# Side-chain swaps in a minibinder against a Rieske domain-containing protein

Consider a tryptophan on a β-strand, its broad indole ring offering both a packing surface and a hydrogen-bond donor. It was the landmark of the binding site on our target, a Rieske domain-containing protein from Pseudomonadota.

The target sequence: MRISWWKWLPFQRWRIIGQTESADEIPDRLPRNGVALVGETERPKWIVFDCPCRTGHRIMLNADPGRNPRWTLNRVKPLTISPSIDFRANQRHCHYIIRSGQIEWTEDNDR

The starting minibinder, 77 residues long: QEEREYRISSKVMKLMMREQGENDGGMYVIDRDLLSSSISEVASSSSSSSDLEFIKDMKKNPIKYIQRYIRYLQRRQ

In silico complex, binder last:
């Protein structure tokens, strides 16, 4: 998966930066606030991004409606994904919503 | 077999995912801070020469191999 140079520019909203057929084609580095899709745009299998907590989590969310739990691209421009992203890693609780290209942190997330 | 088609060792990758922490079928969280310790633990637990050779390749780009393994798991369901 090649990512055009302008997608690396700073100060961008959360947005889809590319798609691929295979999850292993997603590069080690992603543009900040960039979201990659695995599968077809209309029916992705995975939603992949680096966590807004900035501590180094690569997130892969199931988007296949045949499996639970699943996440949905409610809107692409601006990007809204539901439901919220909620996990614990290294005693850190990351809980947020990607809505209208922004991160809305839920009150119970750890800082 | 499918492991050769996907160019992975499912045995090694199971251990890698265990060292990364809790996973379920809906969300995978790959913690970059845990990658080096996960690789070390998996390498010390592996004795077959083919698994050690796989680990050698995997450690050059561990996130790629974890993503490939997640694809492999999804295919098998």
């Amino acid at each position: 998966m090649r990512i055009s140079w302008w997608k690396w520019l700073p100060f961008q909203r959360w947005r889809i930066i590319g798609q691929t057929e295979s999850a292993d084609e997603i590069p080690d580095r992603l543009p900040r606030n960039g979201v990659a899709l695995v599968g077809e745009t209309e029916r992705p299998k995975w939603i992949v991004f680096d966590c807004p907590c900035r501590t180094g989590h690569r997130i892969m969310l199931n988007a296949d409606p045949g499996r639970n739990p699943r996440w949905t691209l409610n809107r692409v421009k601006p990007l809204t994904i539901s439901p919220s992203i909620d996990f614990r890693a290294n005693q850190r609780h990351c809980h947020y919503i990607i809505r209208s290209g922004q991160i809305e942190w839920t009150e119970d997330n750890d800082r | 077999q499918e492991e050769r088609e996907y160019r992975i060792s499912s045995k090694v990758m199971k251990l890698m995912m265990r060292e990364q922490g809790e996973n379920d079928g809906g969300m995978y969280v790959i913690d970059r801070d845990l990658l080096s310790s996960s690789i070390s633990e998996v390498a010390s637990s592996s004795s077959s020469s083919s698994d050690l050779e796989f680990i050698k390749d995997m450690k050059k780009n561990p996130i790629k191999y974890i993503q490939r393994y997640i694809r492999y798991l999804q295919r098998r369901q």

Every structure here was modelled, and every verdict on binding was a prediction drawn from those models, with nothing measured.

At the start, binder residues 27–31 formed a strand that paired with the target's backbone at R58 and M60. The binder's fourth helix lay across target A23, D24 and that tryptophan, W46. A script chose the swaps, making each variant from the best design so far, which we'll call the reference.

## D31→G + L34→F + R68→Q + Q74→Y

On the binder's strand, D31 rested against target H57, while L34 in the second helix had no steady partner. In the fourth helix, R68 formed a salt bridge with target D24, and Q74 hydrogen-bonded to target W46. It was the four swaps together that were assessed, and predicted binding was far weaker than the reference's.

F34 reached target N90, and Y74 met target K45, W46, D64 and R67. However, G31 lost the histidine contact, Q68 lost the salt bridge, and binder R32 lost its bridge to target D28. These losses may have outweighed the added aromatic packing.

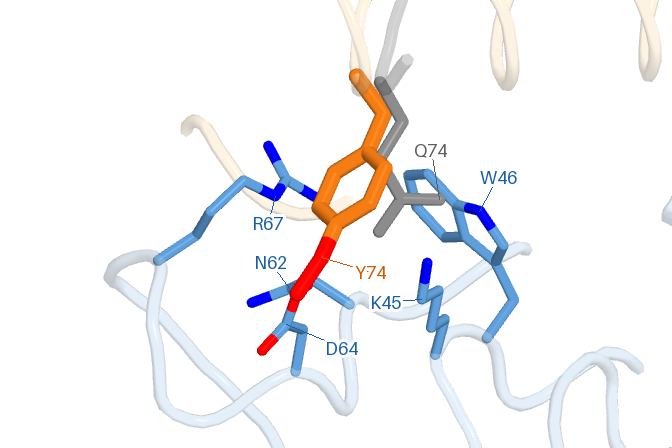
Q74→Y is shown near target K45, W46, D64 and R67, with the old side chain gray, the new one orange and target residues blue. Each close-up shows one of several predicted models, with close polar atoms joined by dashes; some don't hold up in repeat predictions, and the text doesn't count them.

## R75→E

Binder R75, near the end of the fourth helix, had no lasting contact with the target. When R75→E was introduced, predicted binding improved, and this variant became the reference.

E75 had no steady partner either. Elsewhere, binder Q20 met target A89, and binder G21 and D31 gained hydrogen bonds to target R88 and H57, respectively, while binder K64 left target D24. The charge reversal may have helped at a distance, but no direct contact explained the gain.

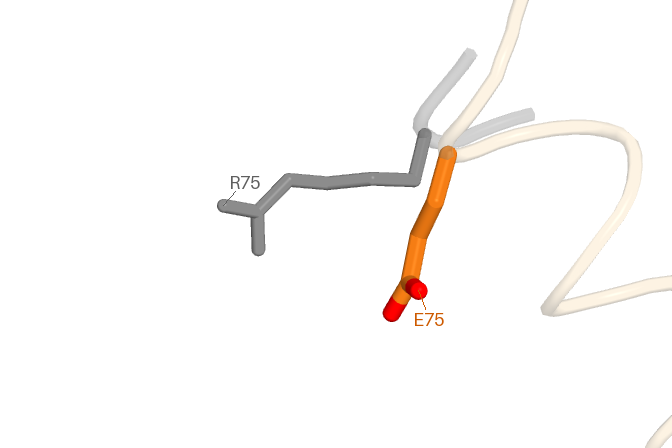
R75→E is shown with no target residue close enough to draw.

## G25→E

Binder G25, in the loop before the strand, only grazed target P69. For the G25→E variant, the prediction was no gain and no loss, so the reference stayed.

Glutamate brushed the same proline, suggesting that the position had room for a side chain but little for it to grip.

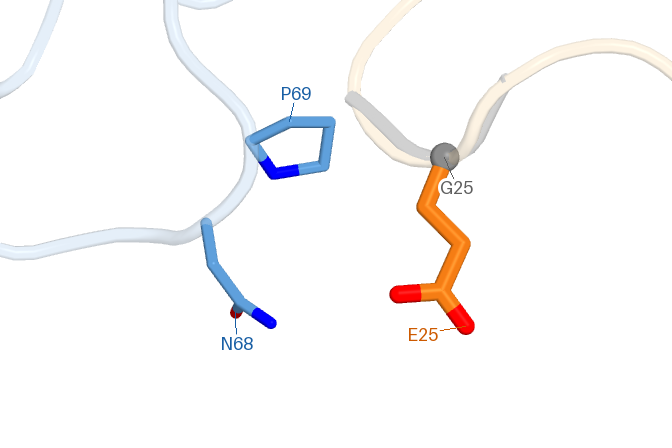
G25→E is shown beside target N68 and P69.

## Q67→I

From the fourth helix, binder Q67 hydrogen-bonded to target R58 and the backbone of target A23 and I26, while packing against A23 and M60. Placing Q67→I in the binder greatly weakened predicted binding.

Isoleucine kept the packing but none of the hydrogen bonds. Because this swap came alone, it pointed to the glutamine amide, which can both donate and accept hydrogen bonds, as the feature that suited this polar spot.

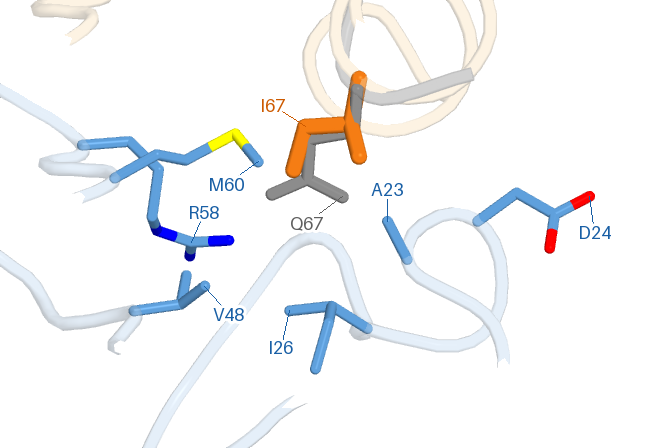
Q67→I is shown among target A23, I26, R58 and M60.

## Y28→E + I30→Q + I63→Y + Q77→E

Strand residues Y28 and I30 leaned on target W46 and R58, respectively. Binder I63 in the fourth helix also touched that arginine, and the terminal Q77 skimmed target R67. This variant's predicted binding fell far short of the reference's.

The binder could not be placed reliably, so there were no new contacts to read. Making two hydrophobic strand residues polar was a plausible cause, though no swap was isolated.

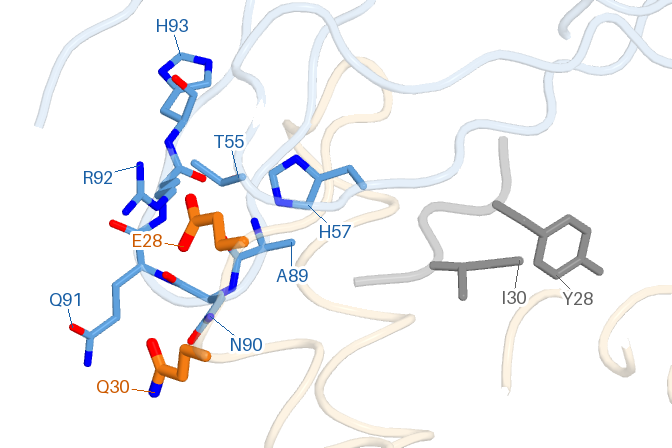
Y28→E + I30→Q is overlaid on the reference pose, with target H57, A89, N90 and Q91 among the residues drawn.

## G25→L

Back in the binder's loop, G25 had only its glancing contact with target P69. The G25→L variant was expected to bind about as well as the reference, and was not kept.

Leucine merely brushed target P69 and W71. With a charged and a greasy residue faring alike, this position looked permissive.

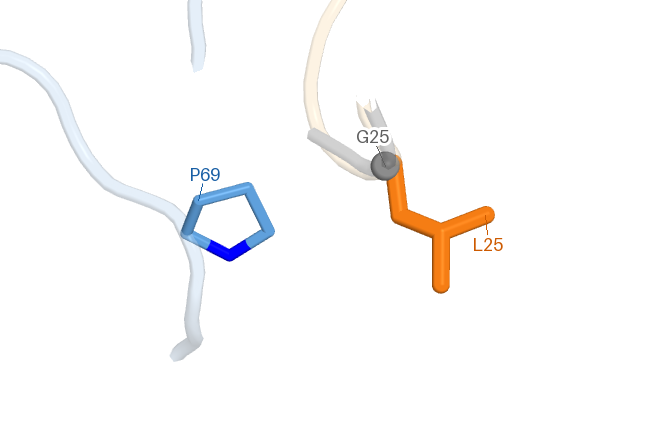
G25→L is shown next to target P69.

## S9→A + G26→F + I66→L + E75→R

Binder loop residue G26 shared a backbone hydrogen bond with target N62. S9 in the first helix, and I66 and E75 in the fourth, had no steady target partners. With all four swapped, computed binding was weaker than the reference's.

F26 kept the backbone bond and added packing against target N62, R67, N68 and P69, but binder M27 lost touch with target I85. The variant also undid the favorable R75→E swap, so the phenylalanine was not necessarily to blame.

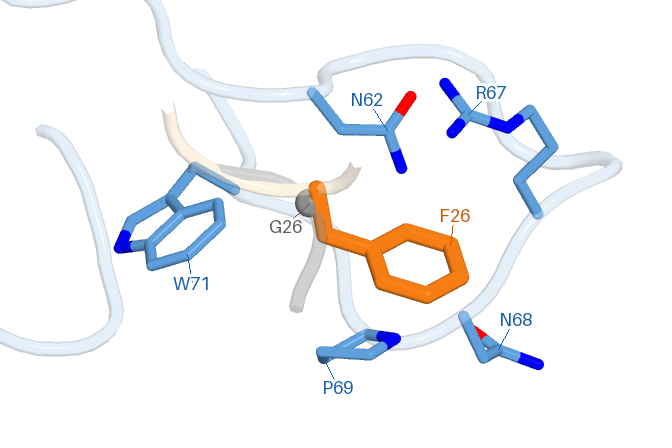
G26→F is shown with target N62, R67, N68, P69 and W71.

## N23→G + D33→S + N61→E + R76→Q

Binder loop residue N23 lay against target F87 and hydrogen-bonded to the backbone of target R88. Binder D33, in the second helix, and N61, in a loop, grazed target N90 and D28, respectively; R76 in the fourth helix had no steady partner. When these swaps were introduced, predicted binding held steady, and the reference was retained.

G23 gave up the hydrogen bond and most of its packing, and the other new residues made no lasting contacts. Binder D24 settled against target W71, perhaps compensating.

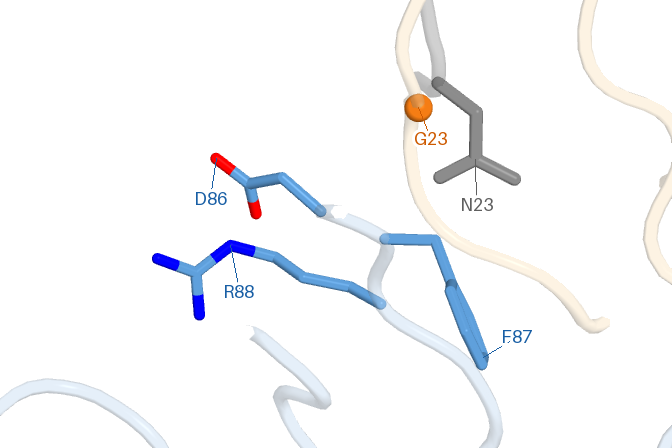
N23→G is shown near target D86, F87 and R88.

## D24→A + V29→E + I30→P + Q74→D

On the binder's strand, V29 nestled against target H57, I59 and F87, and I30 paired backbones with target R58. Binder loop residue D24 skimmed target P69 and W71, while Q74 engaged target W46 and R67. This variant was one to drop, predicted to bind far worse.

No dependable pose emerged. Proline lacks the backbone NH used in strand pairing, and glutamate would have put a charge into a largely hydrophobic patch. Either could have disrupted the strand, although the other swaps may have contributed.

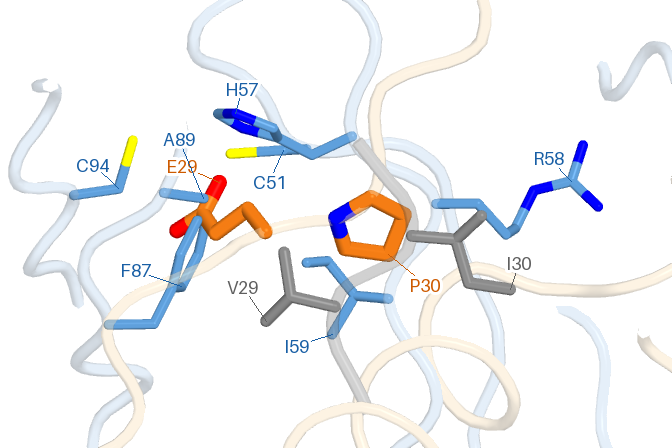
V29→E + I30→P is laid onto the reference pose beside target H57, R58, I59 and F87.

## Q20→A + V29→D + R32→V + Q67→E

Binder loop residue Q20 touched target A89, V29 sat against target I59 and F87, and Q67 held its hydrogen-bond network. R32, opening the second helix, bonded to target D28 and G56. Together, these swaps sharply weakened predicted binding.

The model gave no trustworthy placement. Adding two acids and removing an arginine probably suited neither the hydrophobic patch nor the region around target D28, but their effects could not be separated.

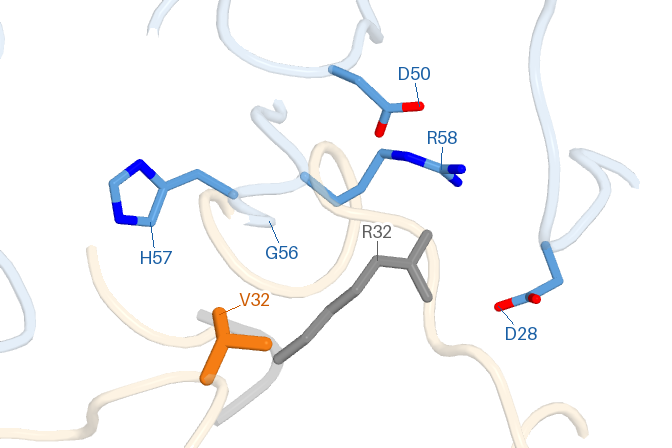
R32→V is overlaid on the reference pose near target D28, D50, G56 and R58.

## D33→T

Binder D33, in the second helix, only just reached target N90. The D33→T variant's predicted binding paralleled the reference's, and the swap was left behind.

Threonine found no steady partner, although binder Q77 now rested on target R67. As with the earlier serine, a small neutral residue seemed to serve as well as the acid.

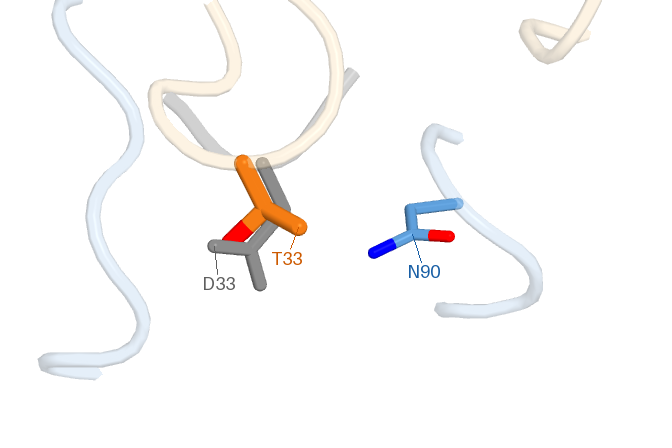
D33→T is shown beside target N90.

## N23→D + I30→W + D31→F + I70→M

Binder N23 contacted target F87 and R88, I30 lay along target R58, and D31 hydrogen-bonded to target H57. From the fourth helix, I70 pressed on target W46 and M60. This variant was expected to bind far less avidly than the reference.

Its pose was too uncertain to interpret. Two bulky aromatics may have crowded the paired strands, though neither was tested alone.

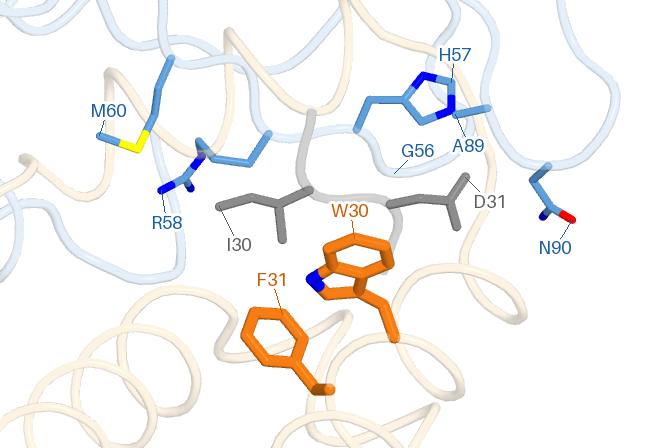
I30→W + D31→F is laid onto the reference pose with target H57, R58, M60 and N90.

## Q20→V + M27→I + R32→A + R68→V

The binder's strand residue M27 reached among target L61, W71, I85 and F87, and Q20 touched target A89. Binder R32 and R68 formed salt bridges with target D28 and D24, respectively. Assessed as a set, these swaps gave much weaker predicted binding than the reference.

No convincing docked arrangement was found. Isoleucine, shorter and branched, may have lacked methionine's reach, and removing both arginines took away partners for the target's acids.

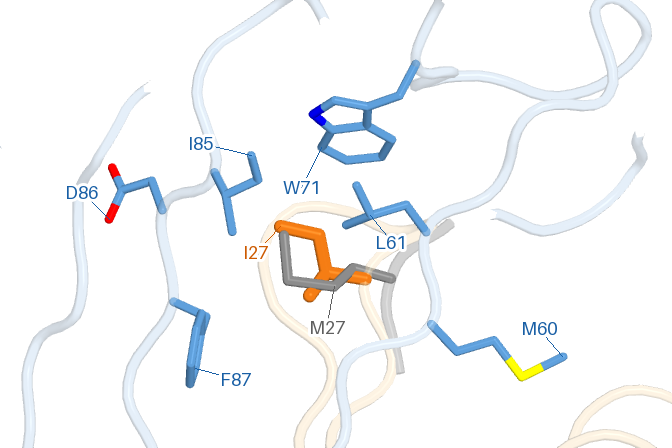
M27→I is shown with target L61, W71, I85 and F87.

## R32→P

Binder R32 made a salt bridge and a hydrogen bond to target D28, and a backbone bond to target G56, while sitting near the like-charged target R58. When R32→P was introduced, predicted binding declined.

Proline kept only the packing against target G56. Farther away, binder I63 lost its packing on target R58, and binder Q74 its packing on target W46. Losing both the arginine side chain and the backbone NH probably loosened this end of the strand.

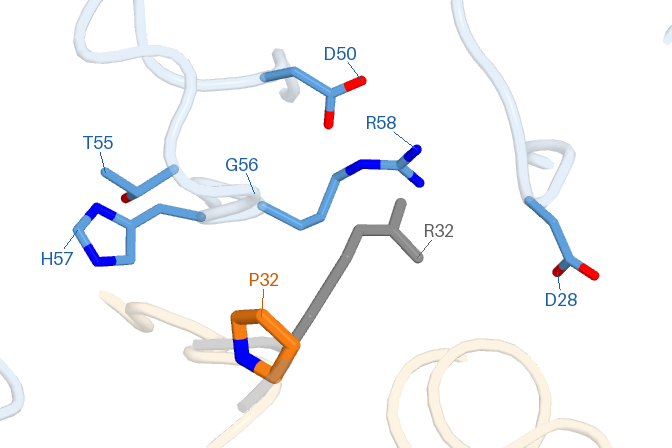
R32→P is shown near target D28, D50, G56 and R58.

## Y28→D

Binder Y28 laid its ring against target W46, while its backbone paired with target M60. The Y28→D variant was a discard, with far poorer predicted binding.

This swap alone left the binder without a reliable pose. Aspartate could in principle make the same backbone bond, but it offers little packing surface and is a poor strand former. The earlier variant carrying glutamate here was consistent with a need for that packing.

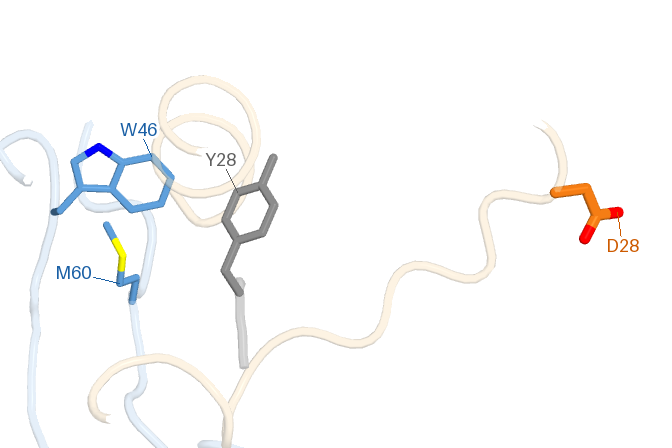
Y28→D is overlaid on the reference pose beside target W46 and M60.

## G25→E + Y65→P + R71→E + Q74→H

Binder G25 grazed target P69. In the fourth helix, Y65 had no steady target contact, R71 bonded to target S22 and D24, and Q74 to target W46 and R67. These swaps strengthened predicted binding, and all four were carried into the new reference.

E71 kept the hydrogen bond to target S22, added one to the backbone of target A23, and formed a salt bridge with target K45. H74 packed against target W46, N62 and R67, while E25 and P65 made little or no contact. Binder I63 gained contact with target D28 as binder R32 lost its salt bridge there. E71 offered a tempting explanation, particularly as G25→E alone had been neutral, but no variant isolated it.

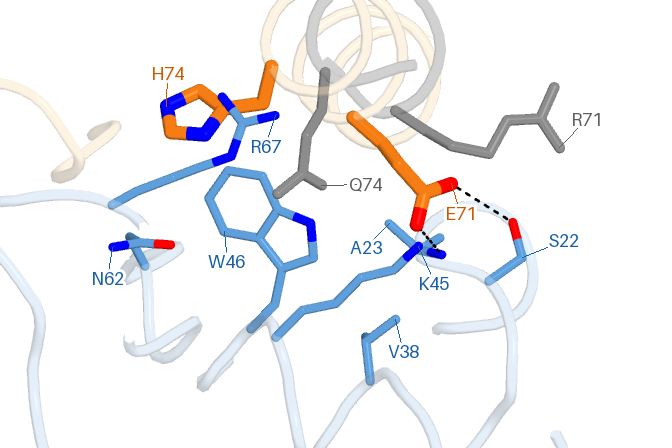
R71→E + Q74→H is shown among target S22, A23, K45, W46, N62 and R67.

## N61→E

Binder N61, in the loop before the fourth helix, lightly touched target D28. The N61→E variant's predicted binding roughly matched the reference's, so it was not adopted.

Glutamate packed against that aspartate, bringing like charges together, and binder Q67 lost its packing on target I26. These changes may have been minor or may have offset one another.

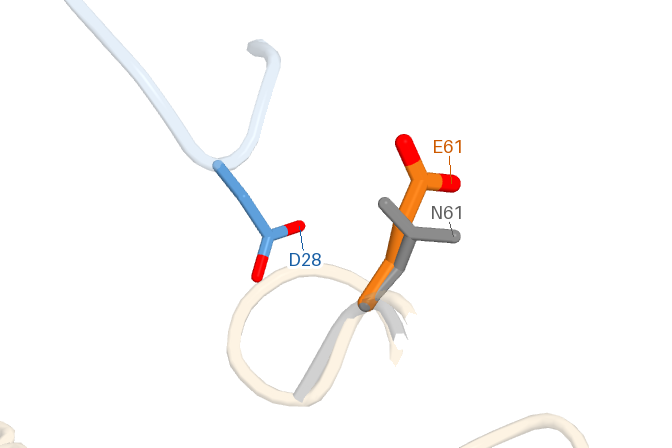
N61→E is shown next to target D28.

## G21→S + N61→L + I63→R + K64→I

Binder loop residue G21 shared a backbone bond with target R88. N61 brushed target D28, I63 and K64 hydrogen-bonded to it through their backbones, and I63 also leaned on target R58. This variant was expected to bind much less tightly than the reference.

Its position on the target remained unresolved. An arginine at 63 may have repelled target R58, and serine may have restricted the glycine's loop, but neither idea was tested separately.

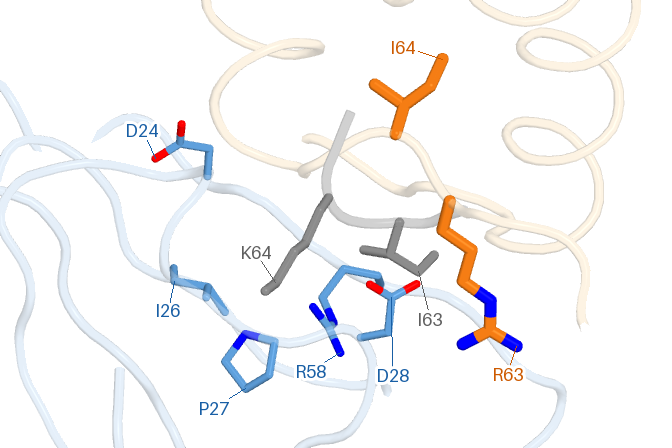
I63→R + K64→I is laid onto the reference pose near target D24, I26, D28 and R58.

## What this target wanted

The best design carried R75→E and then G25→E + Y65→P + R71→E + Q74→H, and was predicted to bind far better than the start.

Its sequence: QEEREYRISSKVMKLMMREQGENDEGMYVIDRDLLSSSISEVASSSSSSSDLEFIKDMKKNPIKPIQRYIEYLHERQ

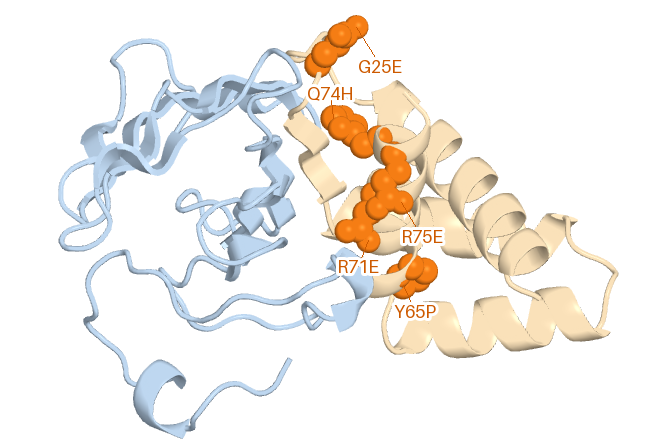
The whole final complex is shown with the target pale blue, the binder pale orange and the side chains that differ from the start as orange spheres.

The predictions favored a binder strand paired with the target's backbone and lined with hydrophobic side chains. Binder M27 reached among target L61, W71, I85 and F87, aromatic Y28 lay on target W46, and compact V29 and I30 met target I59 and R58. The evidence was clearest for position 28, since the others changed only in groups.

In the fourth helix, they favored an amide at binder position 67, where packing alone was not enough. Around it, the best design kept R68 against target D24 and hydrophobic I70 against target W46 and M60. It also placed H74 on the tryptophan, and both E71 and E75 ended up in salt bridges with target K45.

Binder positions 25, 33 and 61 looked tolerant. The swaps to avoid, by these predictions, were an acid at 28, proline at 32 and isoleucine at 67. Less certainly, the same went for acids at 29, proline or bulky rings at 30–31, and a positive charge at 63 beside the target's R58.